The target is small ribosomal subunit protein bS6 from the Patescibacteria group.

Target sequence: MAKEKWTYRLIFELDPSFKTEDCESVFDGIKFFGKGFGITFDKPESMGTKELAYEINGFNRAGFWVMRFLLDKKKSFDAFNVFLNREKKIIRYLILKI

Starting nanobody, numbered sequentially along the chain: QVQLVESGGGLVRTGGSLRLSCAASGSDAIILLAKWYRQAPGLQREWIATINVFGRAKYASSVEGRFTGSRENEETVYLYLNNLEPEDTAVYYCEVALLFGKGNYWGQGTQVTVSS

The predicted pose of the binder on its target:
């Protein structure tokens, strides 16, 4: 039987000028790092390019992406947050429990 | 500061083989995506191969079956050039994106010369 897990959404924002291959490399980095924690991500889904409520790191628009993942209830996000905060290609991110 | 070093070029006869190397120096560098290009005299730069962080590669049709990209470790990728022809003569470049890095890094290029 699988351990009790919760489903999450990782919502993250990328440079709106990124081409498909640039975005894919970021997805690969997220998957690569998450694998070290036993995290498996669903297929990335685009939410489109949106205006930001305020400028962030020189951006007033961003490409919005969602990746769903499962994580054991007992596990912490701390190391994953450190990775996400360190990745300069990510403008901003949010993790929501579903 | 990260430096990118290509090596392995040289002079080889038609039908010969070479191994090109692209290495990111500077502590804890991790190549997230590596692309190989070449530029022959008087021609535009041509994409020839891409290798991702998992070691999977894609190739331009002009080199598929003859060239093989591989990942040696986190900092180094190779491009194996087999069954070389005079038309493969070019300067070969790698361009990389690093994990945690912003923007891309280019090497200075390595010359490959194929004689008949």
């Amino acid at each position: 039987m699988a351990k009790e897990k919760w489903t999450y959404r990782l919502i993250f924002e990328l440079d709106p000028s990124f081409k498909t291959e640039d975005c894919e490399s970021v997805f690969d980095g997220i998957k690569f790092f998450g694998k070290g924690f036993g995290i498996t991500f669903d297929k990335p889904e685009s939410m489109g390019t949106k205006e930001l409520a305020y400028e962030i790191n020189g951006f007033n628009r961003a490409g919005f992406w969602v990746m769903r993942f499962l994580l054991d209830k007992k596990k912490s996000f701390d190391a994953f947050n450190v990775f996400l905060n360190r990745e300069k290609k990510i403008i901003r991110y949010l993790i929501l429990k579903i | 500061q990260v430096q990118l070093v290509e090596s392995g070029g040289g002079l080889v006869r038609t039908g010969g083989s070479l191994r090109l190397s692209c290495a990111a120096s500077g502590s804890d560098a991790i190549i997230l995506l590596a692309k190989w290009y070449r530029q022959a005299p008087g021609l535009q730069r041509e994409w020839i191969a891409t290798i991702n962080v998992f070691g999977r590669a894609k190739y331009a049709s002009s080199v598929e079956g003859r060239f093989t990209g591989s990942r040696e470790n986190e900092e180094t990728v190779y491009l194996y050039l087999n069954n070389l022809e005079p038309e493969d003569t070019a300067v070969y470049y790698c361009e990389v994106a690093l994990l945690f890095g912003k923007g891309n890094y280019w090497g200075q290029g390595t010359q490959v010369t194929v004689s008949s």

All structures and binding effects described here are computed, not measured, and may be in error.

The first mutant carries L to E at position 33 in CDR1 and G to E at position 101 in CDR3. Its predicted recognition of the target is far poorer than that of the starting design. Originally, binder L33 rests against target E21 and S25, and binder G101 makes a backbone hydrogen bond to target K89. The mutant cannot be placed reliably on the target, so its contacts are unknown. A new carboxylate beside target E21 could be repelled, although either substitution may be responsible. The starting sequence remains the working design.

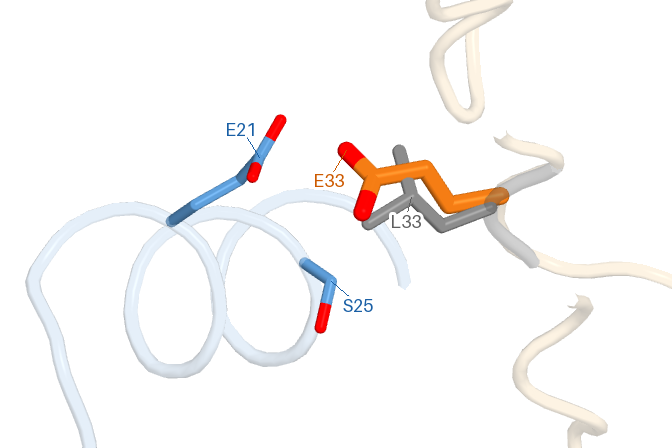
L to E at position 33, overlaid on the earlier pose, with the old side chain in gray, the new one in orange and target E21 and S25 in blue. Dashes in these pictures mark polar contacts in a single prediction; the text counts only contacts that most of the models share.

The next mutant has L to I at position 33 alone. On this prediction, the substitution would make binding much weaker. The leucine lies against target E21 and S25, whereas no dependable binding geometry emerges with isoleucine. The two residues are equal in size and similarly hydrophobic, which suggests that shape matters here, perhaps because isoleucine branches closer to the backbone. L33 is kept.

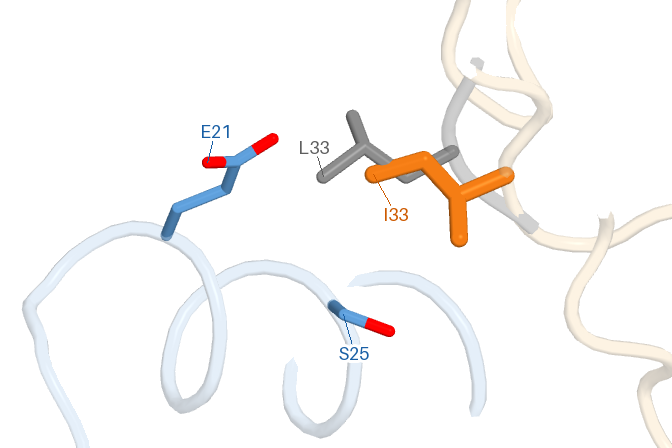
L to I at position 33, with target E21 and S25.

With F to N at position 54 in CDR2 and G to L at position 101 in place, the binder is predicted to underperform the working design by a wide margin. Binder F54 ordinarily lies across target D28, K31 and F32, while the backbone of G101 bonds to target K89. The mutant's placement is uncertain. A small, polar asparagine would plausibly cover that helical surface less well than a phenyl ring, but its effect cannot be separated from that of the leucine. Neither substitution is retained.

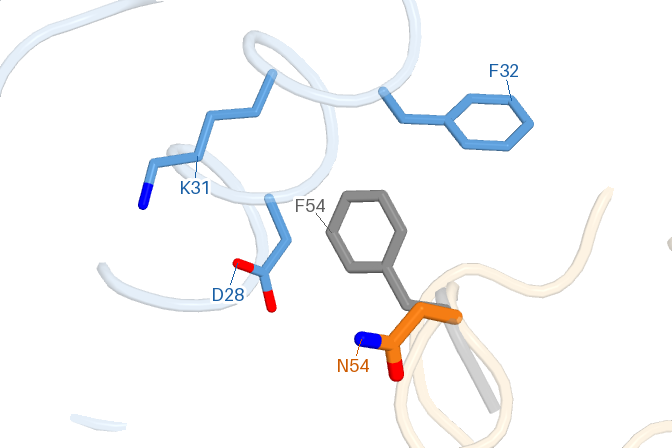
F to N at position 54, overlaid on the earlier pose, with target D28, K31 and F32.

For A to I at position 97 together with K to R at position 102, both in CDR3, predicted binding moves upward. Binder A97 has no consistent contact with the target, but the larger I97 reaches target S25, which binder L33 no longer touches. R102 leans on target K88 just as the lysine does. Better filling of the space next to S25 is a reasonable explanation, though neither substitution is tested alone. This mutant becomes the working design.

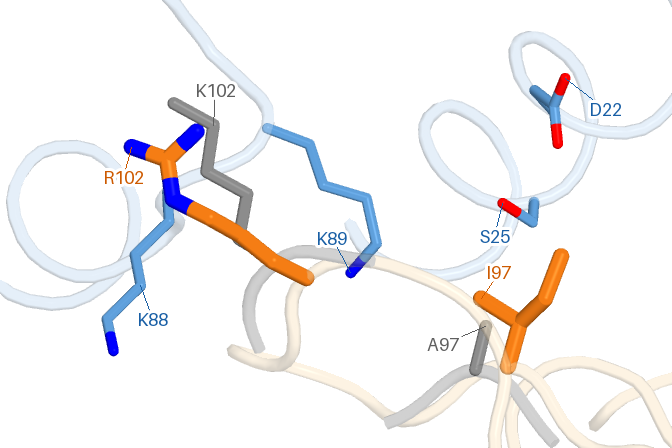
A to I at position 97 and K to R at position 102, with target D22, S25, K88 and K89.

The next change is F to Y at position 100 in CDR3, and the modelled hold on the target is neither appreciably tighter nor looser. Both rings sit against target F83, R86 and E87, and both residues make a backbone hydrogen bond to E87. The added hydroxyl appears to be accommodated without finding a partner of its own. The working design keeps F100.

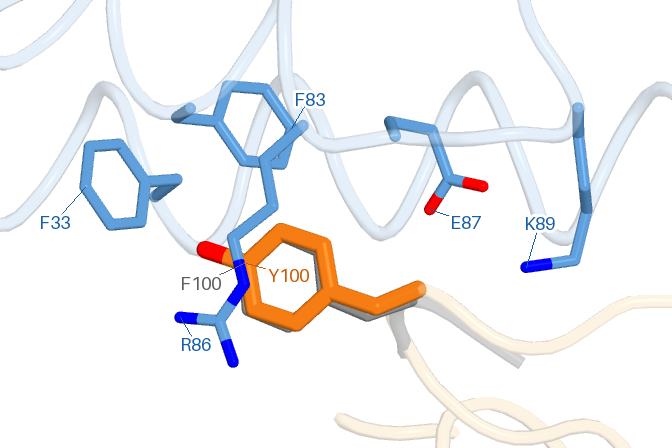
F to Y at position 100, with target F83, R86 and E87 among the residues shown.

Applied to the working design, the combination of L to I at position 33, L to E at position 99 and F to V at position 100 is predicted to disfavor binding strongly. Beforehand, binder L33 touches target E21, L99 in CDR3 touches target F83, and F100 covers target F83, R86 and E87. Afterward, the complex cannot be modelled with confidence. I33 has already proved costly alone, and placing a charge beside F83 while removing the neighboring binder ring may add to the damage. The mutant is set aside.

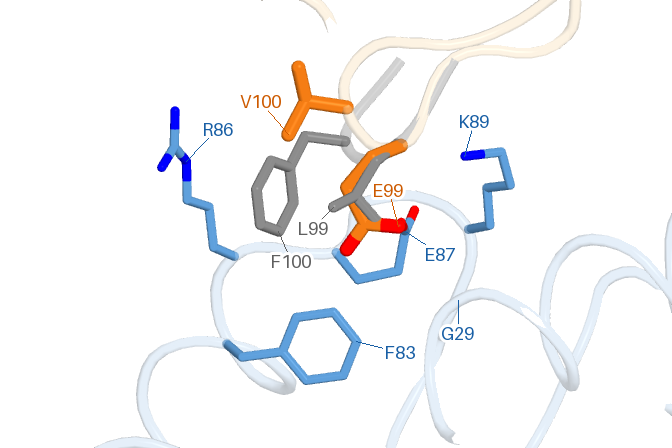
F to V at position 100 and L to E at position 99, overlaid on the earlier pose, with target G29, F83, R86 and E87.

In the mutant combining K to N at position 35, F to I at position 54 and L to F at position 99, computed recognition is far poorer than in the working design. The substitutions span all three CDRs, affecting the salt bridge from binder K35 to target E21, the contact of F54 with target D28, K31 and F32, and that of L99 with target F83. No trustworthy arrangement is found for the mutant. Asparagine cannot replace the lysine's charge, which is one possible cause among several. None of the substitutions is carried forward.

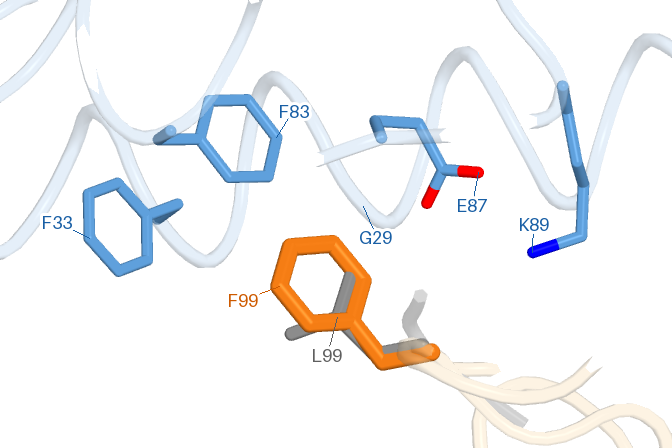
L to F at position 99, overlaid on the earlier pose, with target G29, F33 and F83.

Taken alone, F to K at position 100 would make binding much weaker, according to the prediction. The phenylalanine lies against target F83, R86 and E87, while the lysine mutant has no well-defined position on the target. Although lysine might in principle pair with E87, it lacks a flat ring and would bring positive charge near R86. Given the tolerance for tyrosine, this site appears to prefer an aromatic residue. The working design is unchanged.

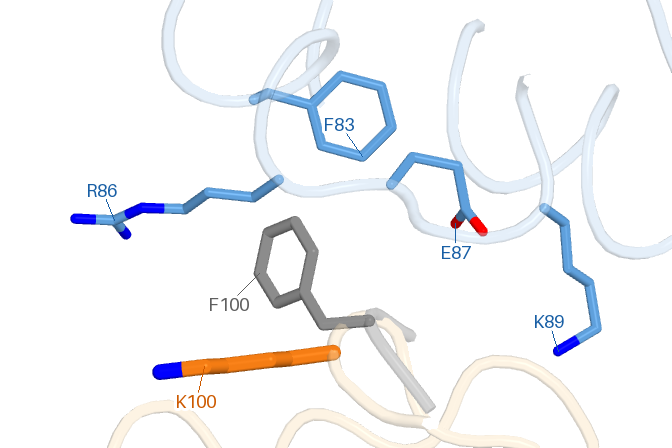
F to K at position 100, with target F83, R86, E87 and K89.

With L to I at position 32 in CDR1, N to R at position 52 in CDR2 and I to T at position 97, the binder is expected to fall far short of the working design. Binder I32 preserves the leucine's contact with target S25. Whereas N52 only grazes target D28, R52 rests on target E24 and forms salt bridges with E24 and D28. Binder L99 also gains contact with target G29. T97, however, merely brushes target S25 and K89, in place of the isoleucine's firmer contact with S25. That loss may contribute, but the contacts do not readily explain so large a decline. The mutant is dropped.

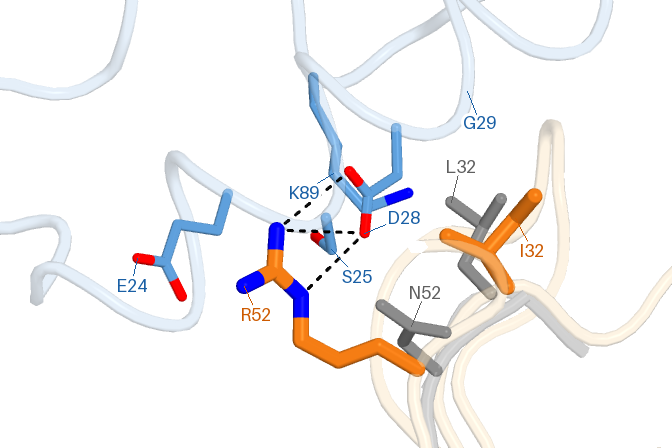
L to I at position 32 and N to R at position 52, with target E24, S25 and D28.

For L to Y at position 32, R to K at position 56 in CDR2 and G to E at position 101, the direction of predicted binding is downward. Binder Y32 extends the leucine's contact with target S25 to E24 and D28, and hydrogen bonds to the latter. Neither residue at position 56 engages the target steadily. E101 keeps the backbone bond to target K89 and adds a salt bridge to target K88, whose backbone now bonds to binder R102. Meanwhile, binder K35 loses its packing against target E21, as does I97 against target S25. The new polar interactions may not repay that loss, and the substitutions are not adopted.

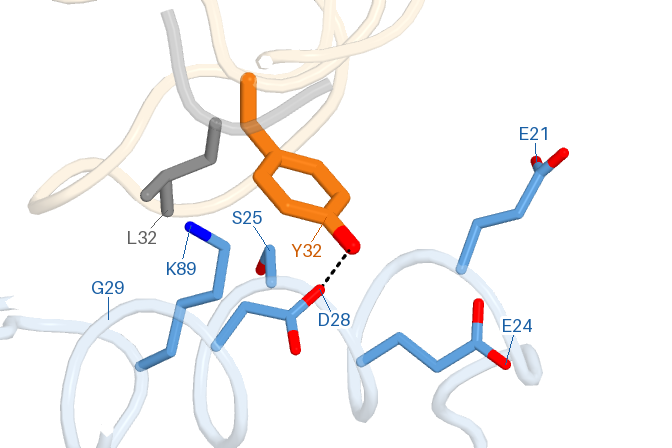
L to Y at position 32, with target E21, E24, S25 and D28.

Changing R to L at position 102 leaves the computed hold on the target about the same. The arginine lies along target K88, and the leucine touches both K88 and K89. Contact with the hydrocarbon portions of these lysines may be sufficient, so a positive charge seems dispensable in this setting. R102 stays in the working design.

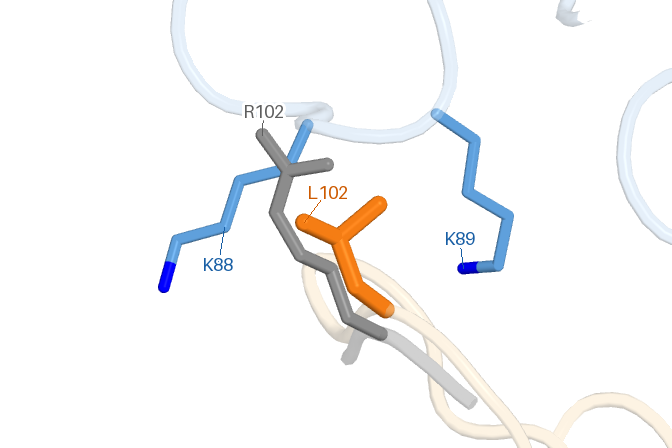
R to L at position 102, with target K88 and K89.

Introduced into the working design, L to H at position 99 strongly disfavors modelled binding. The leucine contacts target F83, but the histidine meets target F33 instead. Binder I30 also comes against F33, and binder F100 loses its packing against target E87. These shifts suggest that the polar, rigid imidazole fits poorly beside F83 and alters how the loops sit. The substitution is discarded.

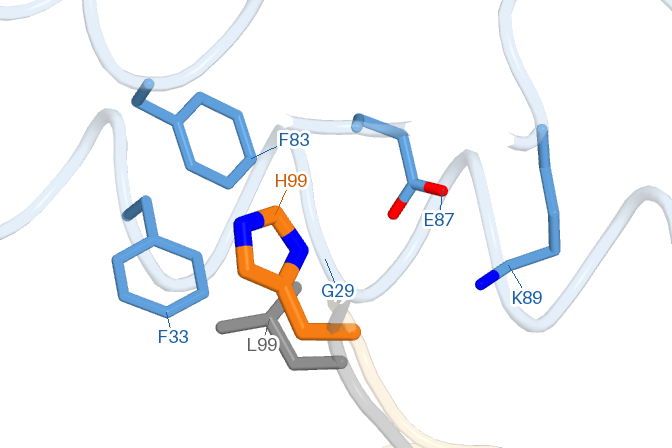
L to H at position 99, with target F33, F83 and E87.

In the mutant with L to M at position 99, predicted recognition is improved over the working design. Methionine preserves the contact with target F83 and also reaches target G29. Glycine leaves room on a helix surface, and a long, flexible, nonpolar side chain can plausibly occupy that room while staying against F83. Because this is the only substitution, the gain can be assigned to it, and M99 enters the working design.

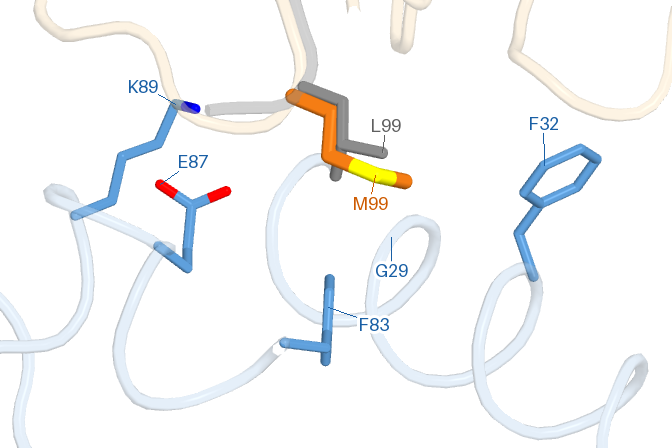
L to M at position 99, with target G29, F32 and F83.

The next mutant combines A to P at position 57 in CDR2, F to Y at position 100 and G to F at position 101. On this prediction, the set would make binding stronger. Binder position 57 has no persistent target contact before or after. Y100 stays against target F83 and R86 and keeps the backbone bond to E87, though it no longer packs against that residue. F101 makes the same backbone bond to target K89 as the glycine. The contacts do not explain the gain. Stiffer loops, from adding a proline and replacing a glycine, are one possibility. All three substitutions join the working design.

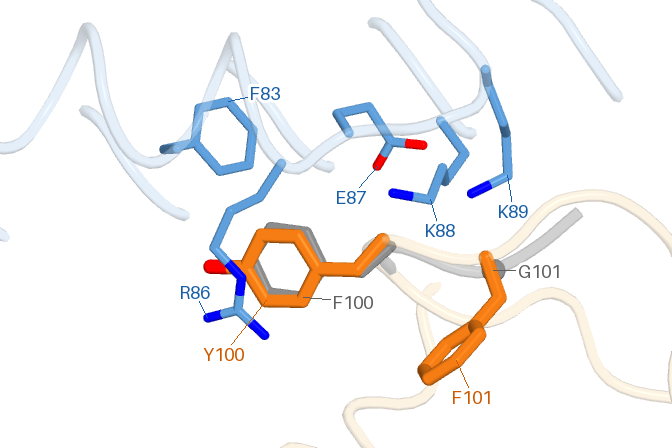
F to Y at position 100 and G to F at position 101, with target F83, R86, E87, K88 and K89.

With Y to S at position 100 in place, the binder greatly underperforms the working design in the prediction. Serine retains the backbone bond to target E87, bonds to the backbone of target R86 and touches target K88, but the ring's packing against F83 and R86 is gone. Elsewhere, binder I30, I97 and M99 gain contact with target F33, E21 and R86, respectively, while binder K35, M99 and R102 lose their packing against target E21, G29 and K88. Such widespread rearrangement suggests that the ring helps seat the whole interface. Y100 is retained.

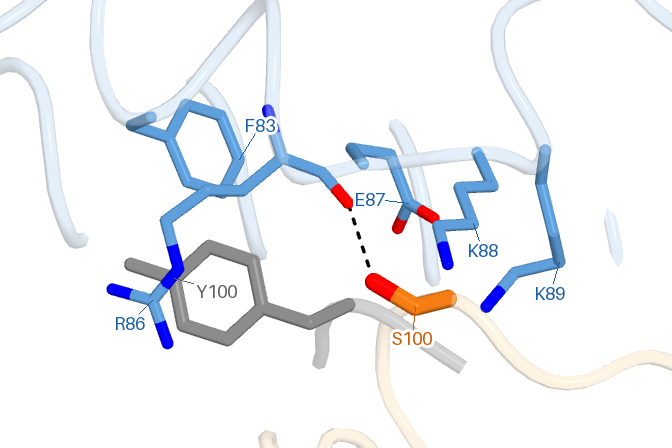
Y to S at position 100, with target F83, R86, E87 and K88.

For L to Y at position 33, M to V at position 99 and R to L at position 102, predicted binding moves sharply downward. In the working design, binder L33 touches target E21, M99 spans target G29 and F83, and R102 lies along target K88 while forming a salt bridge with target D15. The mutant yields no reliable complex. Since L102 is tolerated in an earlier background, the bulky tyrosine and short valine are likelier causes, although the D15 salt bridge would also be lost. The working design stands.

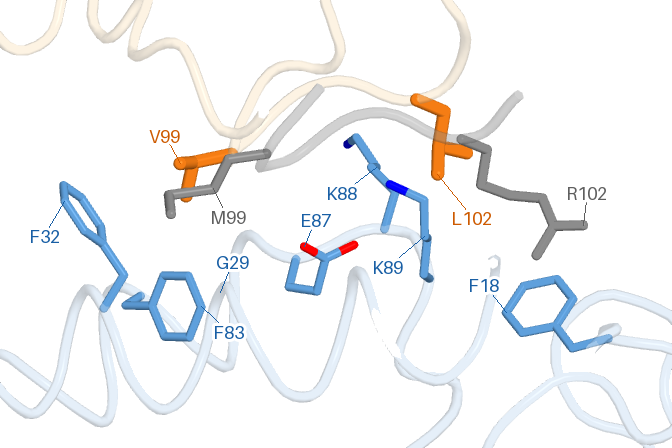
M to V at position 99 and R to L at position 102, with target G29, F83, K88 and K89.

Changing N to H at position 52 makes the predicted hold on the target much looser. Binder N52 makes only glancing contact with target D28, yet the histidine mutant cannot be positioned with any certainty. So slight a contact does not account for the result. The compact asparagine may instead support the shape of CDR2, and it is kept.

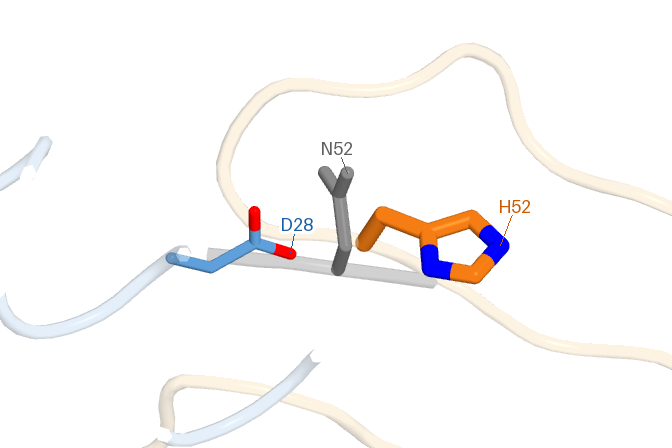
N to H at position 52, overlaid on the earlier pose, with target D28.

The best design overall differs from the start in carrying P57, I97, M99, Y100, F101 and R102. Its predicted binding is far better than that of the starting nanobody, and its interface is modelled with confidence.

Final sequence: QVQLVESGGGLVRTGGSLRLSCAASGSDAIILLAKWYRQAPGLQREWIATINVFGRPKYASSVEGRFTGSRENEETVYLYLNNLEPEDTAVYYCEVILMYFRGNYWGQGTQVTVSS

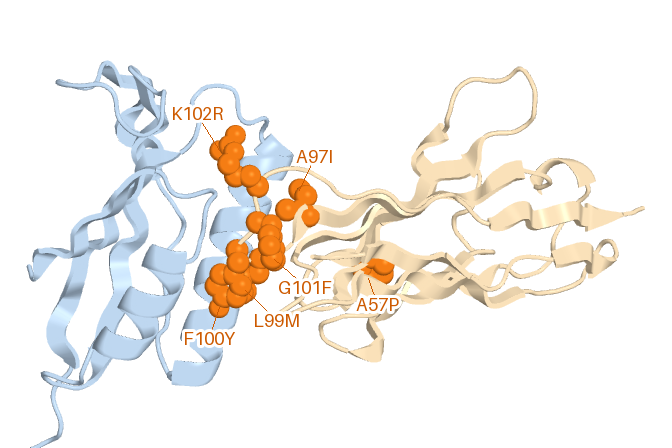
The final complex, with the target in pale blue, the binder in pale orange and the side chains that differ from the start as orange spheres.

For this target, the predictions favor a CDR3 that combines nonpolar packing with backbone hydrogen bonds. The clearest preferences are for an aromatic ring, F or Y, at binder position 100 against target F83 and R86, and for a flexible nonpolar residue at position 99, where methionine spans target G29 and F83. The backbones of binder residues 98, 100 and 101 bond to the target loop at E87 and K89. I97, against target S25, is favored as part of a combination, as are P57 and F101. Position 102, beside target K88, accepts arginine or leucine, with arginine also reaching target D15 in the final design.

Outside CDR3, the favored design keeps binder L32 on target S25, L33 and the positively charged K35 at target E21, and the hydrophobic V53 and F54 over target D28 and F32. Binder D28 also pairs with target R86, and binder framework residue E74 touches target F32. The predictions argue against lysine or serine at position 100, histidine at 99 or 52, and even the conservative isoleucine at 33. They also caution against trading close packing for extra salt bridges, since the mutants that make this exchange are computed to bind less well.